# Tuning a minibinder against a Methylococcaceae protein, swap by swap

The surface this binder covers is mostly helical, with a few loop residues, and mixes hydrophobic side chains with polar and charged ones. It belongs to a Methylococcaceae protein annotated as an alcohol dehydrogenase iron-type/glycerol dehydrogenase GldA domain-containing protein. Every structure and binding effect here is computed rather than measured.

The target, possibly one domain of the full protein: MLDFLKPKNVKIAESVARLFHPILHDIRSSNDGALPVSVLQDDYLIGYLAGSVAVAATFAGITNPKINGLTNLHFFERLFPKHGMTICRQHPEKMSSSEEYLSAYQEGVESFNKVIGSLEEKGLKNITANEVDLGSLSEHIAHVYPLTS

The starting minibinder, 92 residues long: MSKIRKIIEKALKKFKGPDLNAVIDIVEAELEKVYGKDPKKIKKIKKKLDEFREKNFPEFLKLYKKRDKEKVKKFIKKELKKLEKELEKLLK

The two are predicted to dock like this:
């Protein structure tokens, strides 16, 4: 199947997910190669990811609420197989009730806003993980999912 | 102060960045806390919020790309005040 046949929202979700594969690799490495169940309760991580994909979808011009929801679903399902729907369903309540989730969401938004110029010049497919400053997320991952016991 | 005004003010207080979708997500969650036991009202609310999002996204995106955070925040605040009135009419 040729890549140009994929819907725009799927391409966006996959491109953003690619940028976070190193983070998920680190988490798996801290847990014998598997994602721990506790990752689904990590409001900082999930909120940050939600903010990041929200910026990408905004810049892609995704205006339809149903298509935006499907973009988020595909993104989270790519990162957390079998759990994307649960994460997406919890998002509005988390934005309202979890200060950690909301703060992380805003940090993800800020991180991706720093690369907006590059997003417009060369497109999301061509942004490398090193170009996105994930400093605060990387520190969180090192603390919560340490590689050494 | 009406229930809807309190919800809109709470969302504006929590809004720290120029992100239309984040503000709408907060408003939706707060409205569900108040009206969630009434399936007909929740359906109307979700439809209204979808319409609000679609109506305002083009101007939001235009302002957002200019990177003028204050203009984006002012636009969102202005449109949320209009949404407040629309929701009061819809739900009373």

Each mutant carries one swap in the binder and is compared with the reference, the best design so far, beginning with the starting sequence.

## p.Ala22Val

Ala22, in the binder's second helix, rests against the target's Tyr105. Is predicted binding up, down or flat with valine?

Down. The mutant cannot be placed confidently on the target, so there are no contacts to inspect. Perhaps a branched side chain needs more room than this site offers.

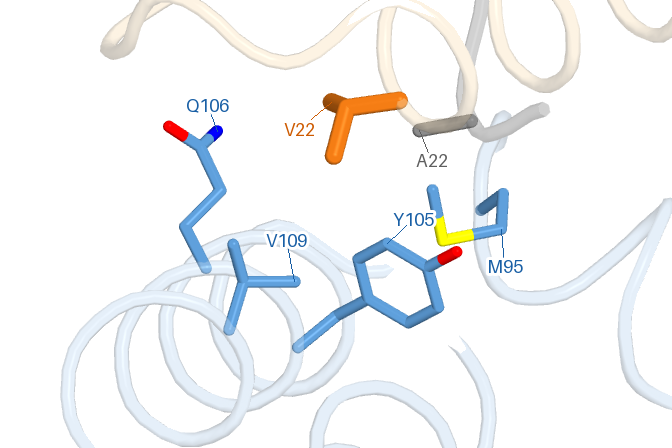
The p.Ala22Val swap, with the old side chain in gray, the new one in orange, and target residues Met95, Tyr105, Gln106 and Val109 in blue. Dashes in these pictures mark polar contacts in a single prediction; the discussion ignores those that don't recur across predictions.

## p.Asp25Asn

Asp25, also in helix 2, lies against the target's His91 and hydrogen-bonds to it. Does asparagine weaken or strengthen the modelled association?

It weakens it, and no reliable bound arrangement emerges. Asparagine may be a poorer partner for the histidine while adding no hydrophobic surface in return.

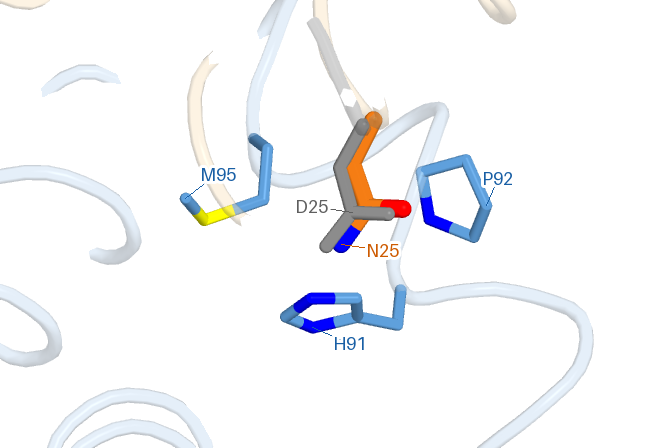
The p.Asp25Asn swap beside target residues His91, Pro92 and Met95.

## p.Lys14Arg

Lys14, in helix 1, touches the target's Leu102 and hydrogen-bonds to the backbone of target Ser96, while its own backbone bonds to target Gln106. Which way does arginine shift predicted affinity?

Sharply upward, making this mutant the reference. Arg14 hydrogen-bonds to the target backbone at Met95, Ser96 and Ser98, lies against Ser96 and Leu102, and forms a salt bridge with Glu99. Binder Phe15 and Ile26 also gain contact with target Met95 and Ser96, respectively. Arginine's broad guanidinium group probably suits the carbonyls exposed where this target helix ends.

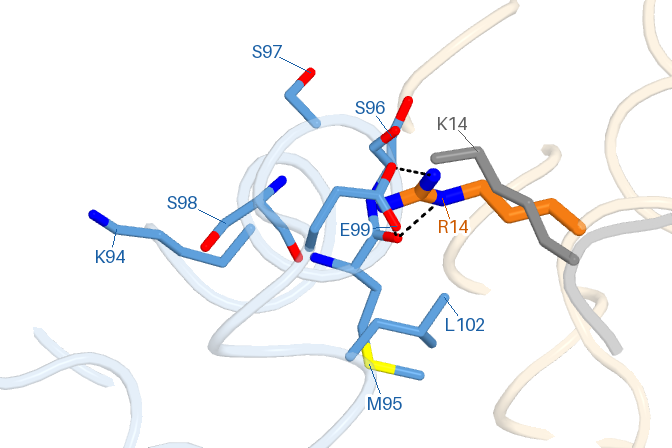
The p.Lys14Arg swap with target residues Lys94 through Glu99 and Leu102.

## p.Arg14Tyr

The binder's Arg14 now links the target backbone around Ser96 with Glu99. Does tyrosine here make a weaker binder?

Yes, a far weaker one by prediction, with no trustworthy placement on the target. A rigid, neutral ring presumably cannot reproduce arginine's hydrogen bonds or charge pairing.

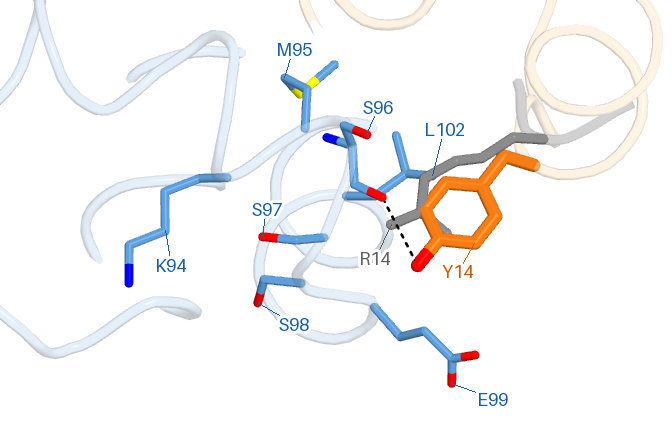
The p.Arg14Tyr swap near target Met95, Ser96, Glu99 and Leu102.

## p.Arg14Leu

Besides its polar bonds, Arg14 leans on the target's Leu102. Should leucine at this position count as a downgrade from the reference?

Yes, a large predicted downgrade. Leu14 only grazes target Ser96 and Leu102, while binder Phe15 loses target Met95 and binder Lys33 loses its bond to target Ser97. Hydrophobicity seems a poor substitute for the polar network.

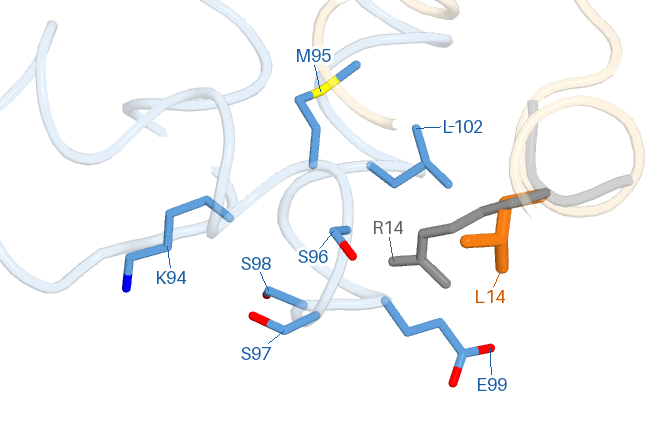
The p.Arg14Leu swap near target Ser96, Ser97, Glu99 and Leu102.

## p.Asp19Asn

Asp19, in the loop before the binder's second helix, hydrogen-bonds to the target's Tyr105. Is the asparagine mutant a gain-of-binding variant?

No, it is predicted to lose binding heavily. Asn19 makes only glancing contact with target Ala54 and Tyr105, and the hydrogen bond disappears. A charged carboxylate is likely the better acceptor for the tyrosine hydroxyl.

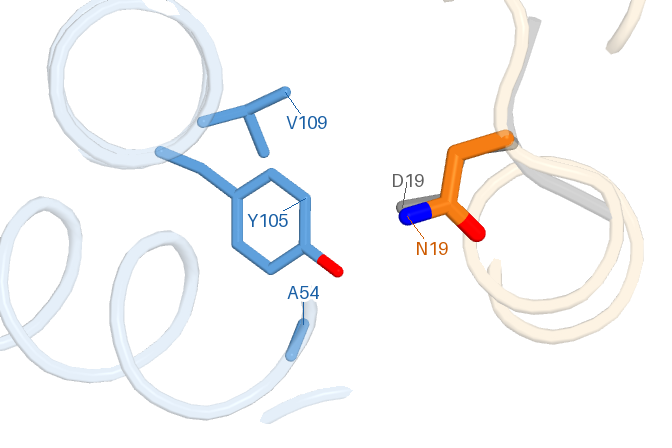
The p.Asp19Asn swap with target Ala54, Tyr105 and Val109.

## p.Glu54Arg

Glu54, in helix 3, sits against the target's Pro65. With the charge reversed by arginine, is computed binding up, down or flat?

Down. Arg54 still meets the same proline, so the contacts do not explain the loss.

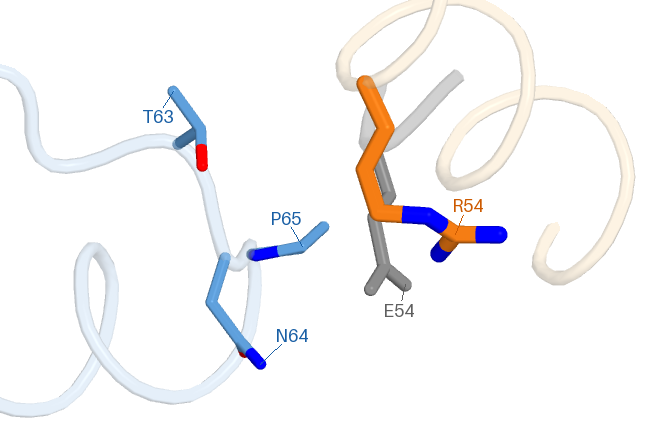
The p.Glu54Arg swap beside target Thr63, Asn64 and Pro65.

## p.Arg14Val

Back in helix 1, Arg14 reaches the target's Ser98 backbone and Glu99. Does short, branched valine strengthen or weaken the association?

It greatly weakens the predicted association. Val14 keeps contact with target Leu102 but makes none of arginine's polar bonds, suggesting that touching the leucine is not enough.

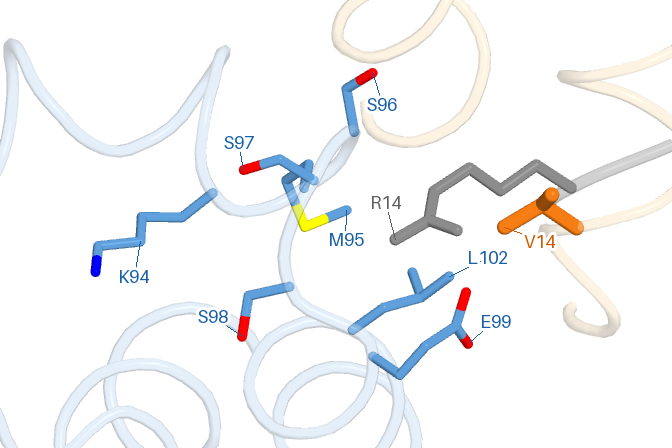
The p.Arg14Val swap near target Ser98, Glu99 and Leu102.

## p.Arg14His

Arg14 donates hydrogen bonds to the target backbone at Met95, Ser96 and Ser98. In which direction does histidine, another nitrogen-bearing donor, move affinity?

Steeply downward, in the prediction. His14 merely brushes target Leu102 and Gln106. It is probably too short for those backbone bonds, and it is usually uncharged.

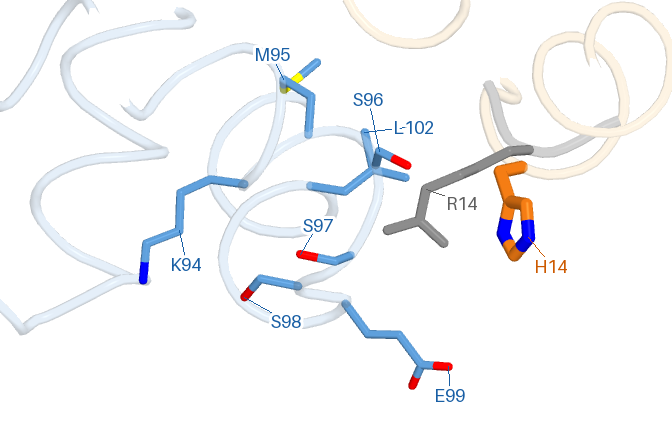
The p.Arg14His swap near target Met95, Ser96, Ser98 and Leu102.

## p.Glu54Lys

The reference retains Glu54 against the target's Pro65. Would lysine there give a weaker binder?

Yes, it is expected to be weaker. Lys54 leaves the proline and scarcely reaches target Thr63. Since both positive replacements lose ground, repulsion from the target's nearby Lys66 is a possible cause.

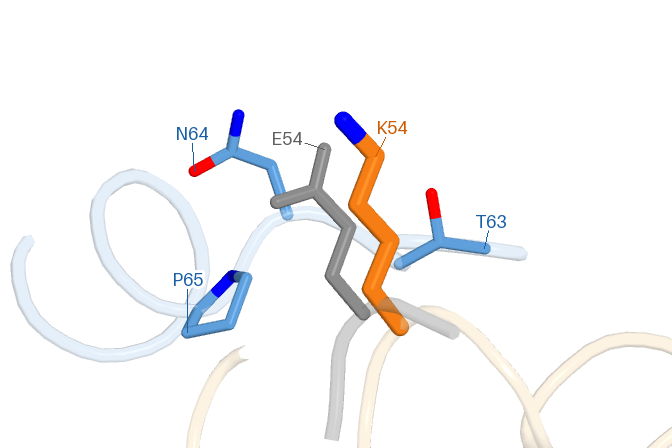
The p.Glu54Lys swap beside target Thr63, Asn64 and Pro65.

## p.Phe15Ile

Phe15, in the loop after helix 1, nestles among the target's Met95, Leu102, Tyr105 and Gln106. Is isoleucine a downgrade?

No, it is a predicted upgrade, and it joins Arg14 in the reference. Yet Ile15 only skims target Met95 and Leu102. Binder Lys33 also loses its bonds to target Ser96 and Ser97, and binder Tyr64 loses target Thr58. These contacts do not account for the gain, though a smaller side chain might let its neighbors settle more comfortably.

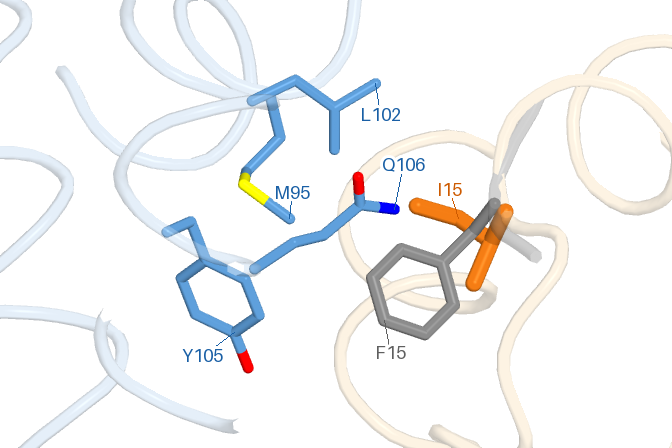
The p.Phe15Ile swap among target Met95, Leu102, Tyr105 and Gln106.

## p.Tyr64Arg

Tyr64, in helix 3, touches the target's Phe59 and hydrogen-bonds to its Asn113. Does arginine bring a gain of binding?

No, predicted binding is about the same, and tyrosine stays. Arg64 preserves both interactions, which may be why it is tolerated. A new salt bridge between binder Arg67 and target Glu120 brings no evident net benefit.

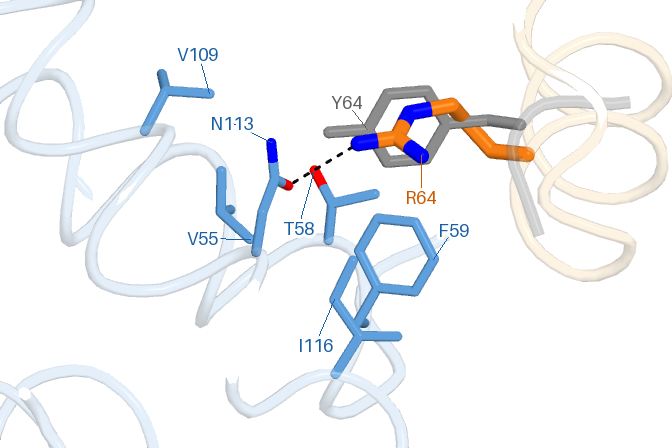
The p.Tyr64Arg swap with target Thr58, Phe59, Asn113 and Ile116.

## p.Asn21Leu

Asn21, in helix 2, has only slight contact with the target's Asn68. Is modelled binding up, down or flat with leucine?

Essentially flat, so the swap is not kept. Leu21 is just as loosely engaged with that asparagine, and probably buries too little surface to matter. Contacts shift elsewhere, including a new salt bridge from binder Glu54 to target Lys66.

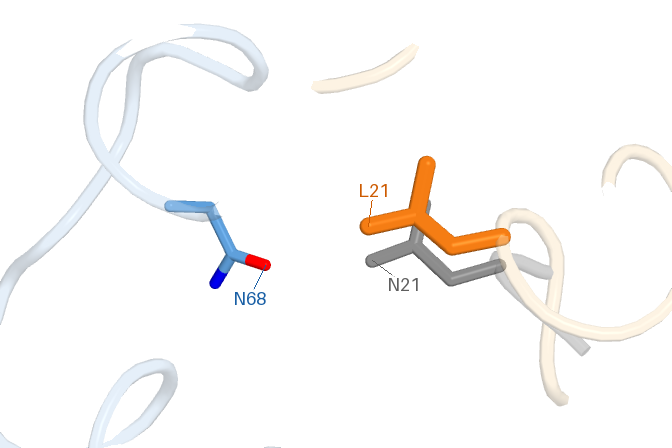
The p.Asn21Leu swap beside target Asn68.

## p.Ala29Leu

Further along helix 2, Ala29 rests on the target's Pro92. Does leucine weaken or strengthen the computed association?

It weakens it. Leu29 reaches target Glu93 as well as Pro92, but binder Asp25 loses its hold on target His91, and binder Ile26 loses target Met95. The extra bulk may prop the helix away from the surface.

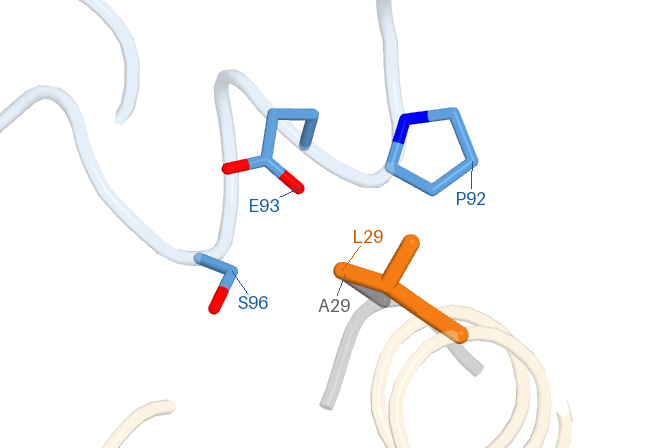
The p.Ala29Leu swap with target Pro92, Glu93 and Ser96.

## p.Arg14Asn

With Ile15 beside it, the binder's Arg14 still bonds to the target backbone and Glu99. Which way does polar asparagine shift expected affinity?

Far downward. Asn14 manages only a faint contact with target Leu102. Polarity apparently achieves little here without arginine's reach and charge.

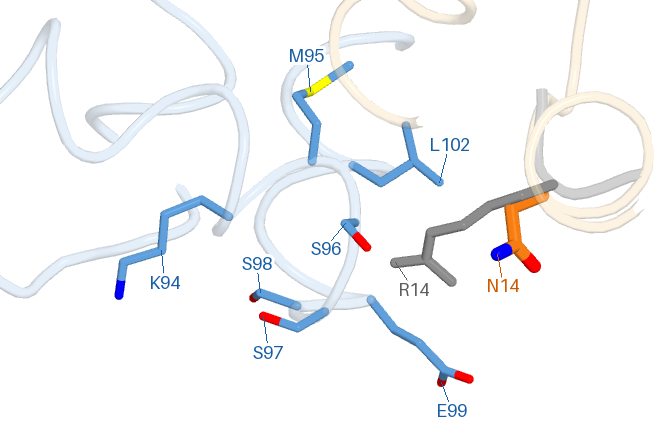
The p.Arg14Asn swap near target Ser96, Glu99 and Leu102.

## p.Arg14Ile

Arg14 also lies along the target's Ser96 and Leu102. Does replacing it with isoleucine make the binder weaker?

Yes, much weaker in the prediction. Like valine, Ile14 keeps contact with target Leu102 but gives up the backbone bonds and salt bridge, the likely source of the loss.

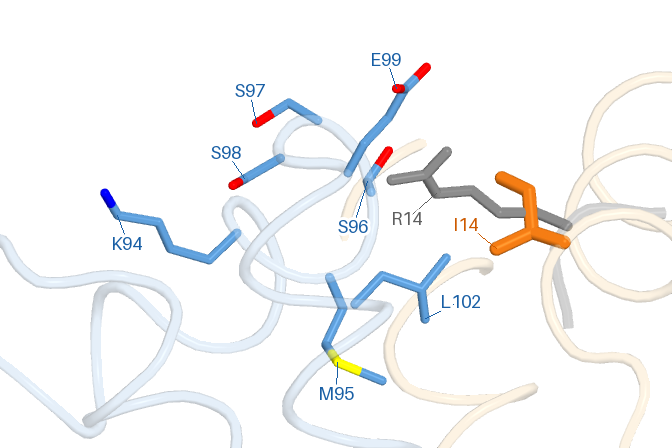
The p.Arg14Ile swap near target Met95, Ser96, Glu99 and Leu102.

## p.Asp25Ile

In the current reference, Asp25 hydrogen-bonds to the target's His91 and touches both His91 and Pro92. Should isoleucine be considered a step down?

No, it is a predicted step up, and this mutant becomes the reference. Ile25 gives up the hydrogen bond but fits against target His91, Pro92 and Met95. Binder Asn21 gains a bond to target Thr58, and binder Lys33 regains its bonds to target Ser96 and Ser97. The two rings and the methionine plausibly reward hydrophobic cover, a compensation that asparagine could not offer.

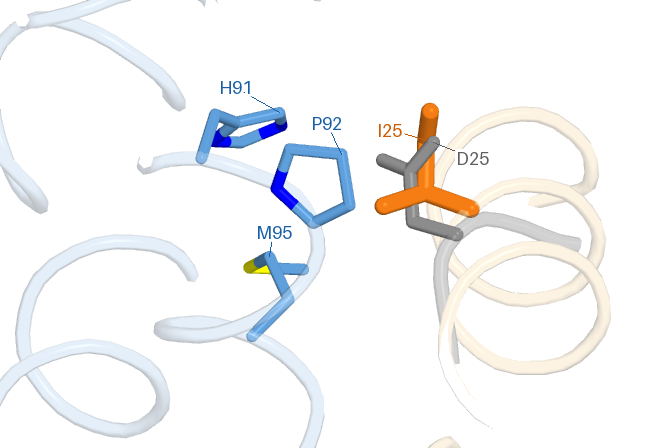
The p.Asp25Ile swap beside target His91, Pro92 and Met95.

## p.Leu61Ala

Leu61, in helix 3, presses against the target's Thr58. Does trimming it to alanine yield a gain of binding?

No, it yields a predicted loss. Ala61 hardly reaches target Thr58 or Thr63. Binder Lys65 gains a bond to the backbone of target Phe59, but binder Asn21, Asp50 and Arg53 lose interactions with target Thr58, Pro65 and Ile62, respectively. Leucine's bulk probably helps seat this helix.

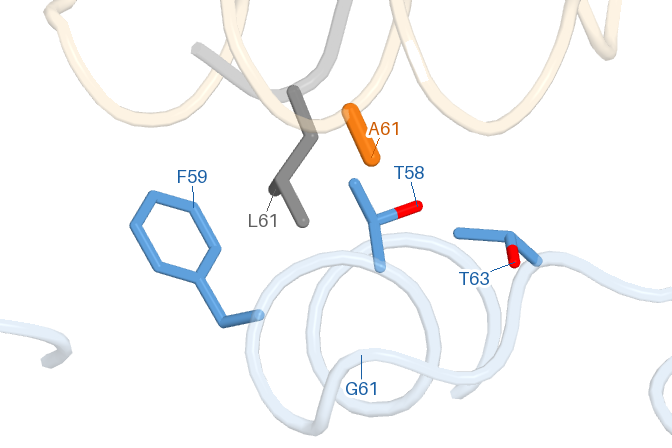
The p.Leu61Ala swap with target Thr58, Phe59, Gly61 and Thr63.

## The design with p.Lys14Arg, p.Phe15Ile and p.Asp25Ile

The best design carries these three swaps. It is predicted to bind far better than the starting minibinder, and its interface is modelled with confidence.

Its sequence: MSKIRKIIEKALKRIKGPDLNAVIIIVEAELEKVYGKDPKKIKKIKKKLDEFREKNFPEFLKLYKKRDKEKVKKFIKKELKKLEKELEKLLK

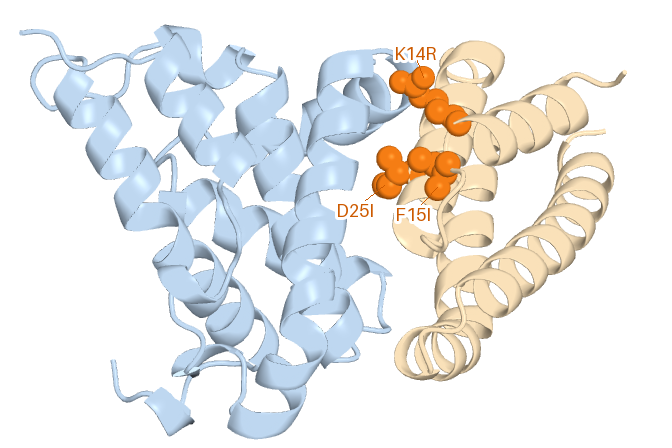
The whole final complex, with the target in pale blue, the binder in pale orange and the side chains that differ from the start as orange spheres.

## What this target wants from a binder

Above all, the predictions favor arginine at binder position 14, where it can engage both Glu99 and the backbone around Ser96 on the target. Lysine falls well short, as does every shorter or aromatic replacement tried. They also strongly favor aspartate over asparagine at binder position 19, facing target Tyr105.

Nearby, size appears to matter. The predictions prefer isoleucine to phenylalanine at binder position 15, and hydrophobic isoleucine at 25, over the target's His91, Pro92 and Met95. Small alanines suit binder positions 22 and 29, facing target Tyr105 and Pro92.

On helix 3, they favor leucine at 61 and glutamate at 54. Binder Phe57 covers target Thr58 and the neighboring loop, though no swap tests its importance. There is some freedom at binder position 64, which accepts arginine, and at 21 in helix 2, which accepts leucine.

The moves to avoid, by these predictions, are replacing the binder's Arg14, turning Asp19 or Asp25 into asparagine, enlarging Ala22 or Ala29, putting a positive charge at 54, and cutting Leu61 back to alanine.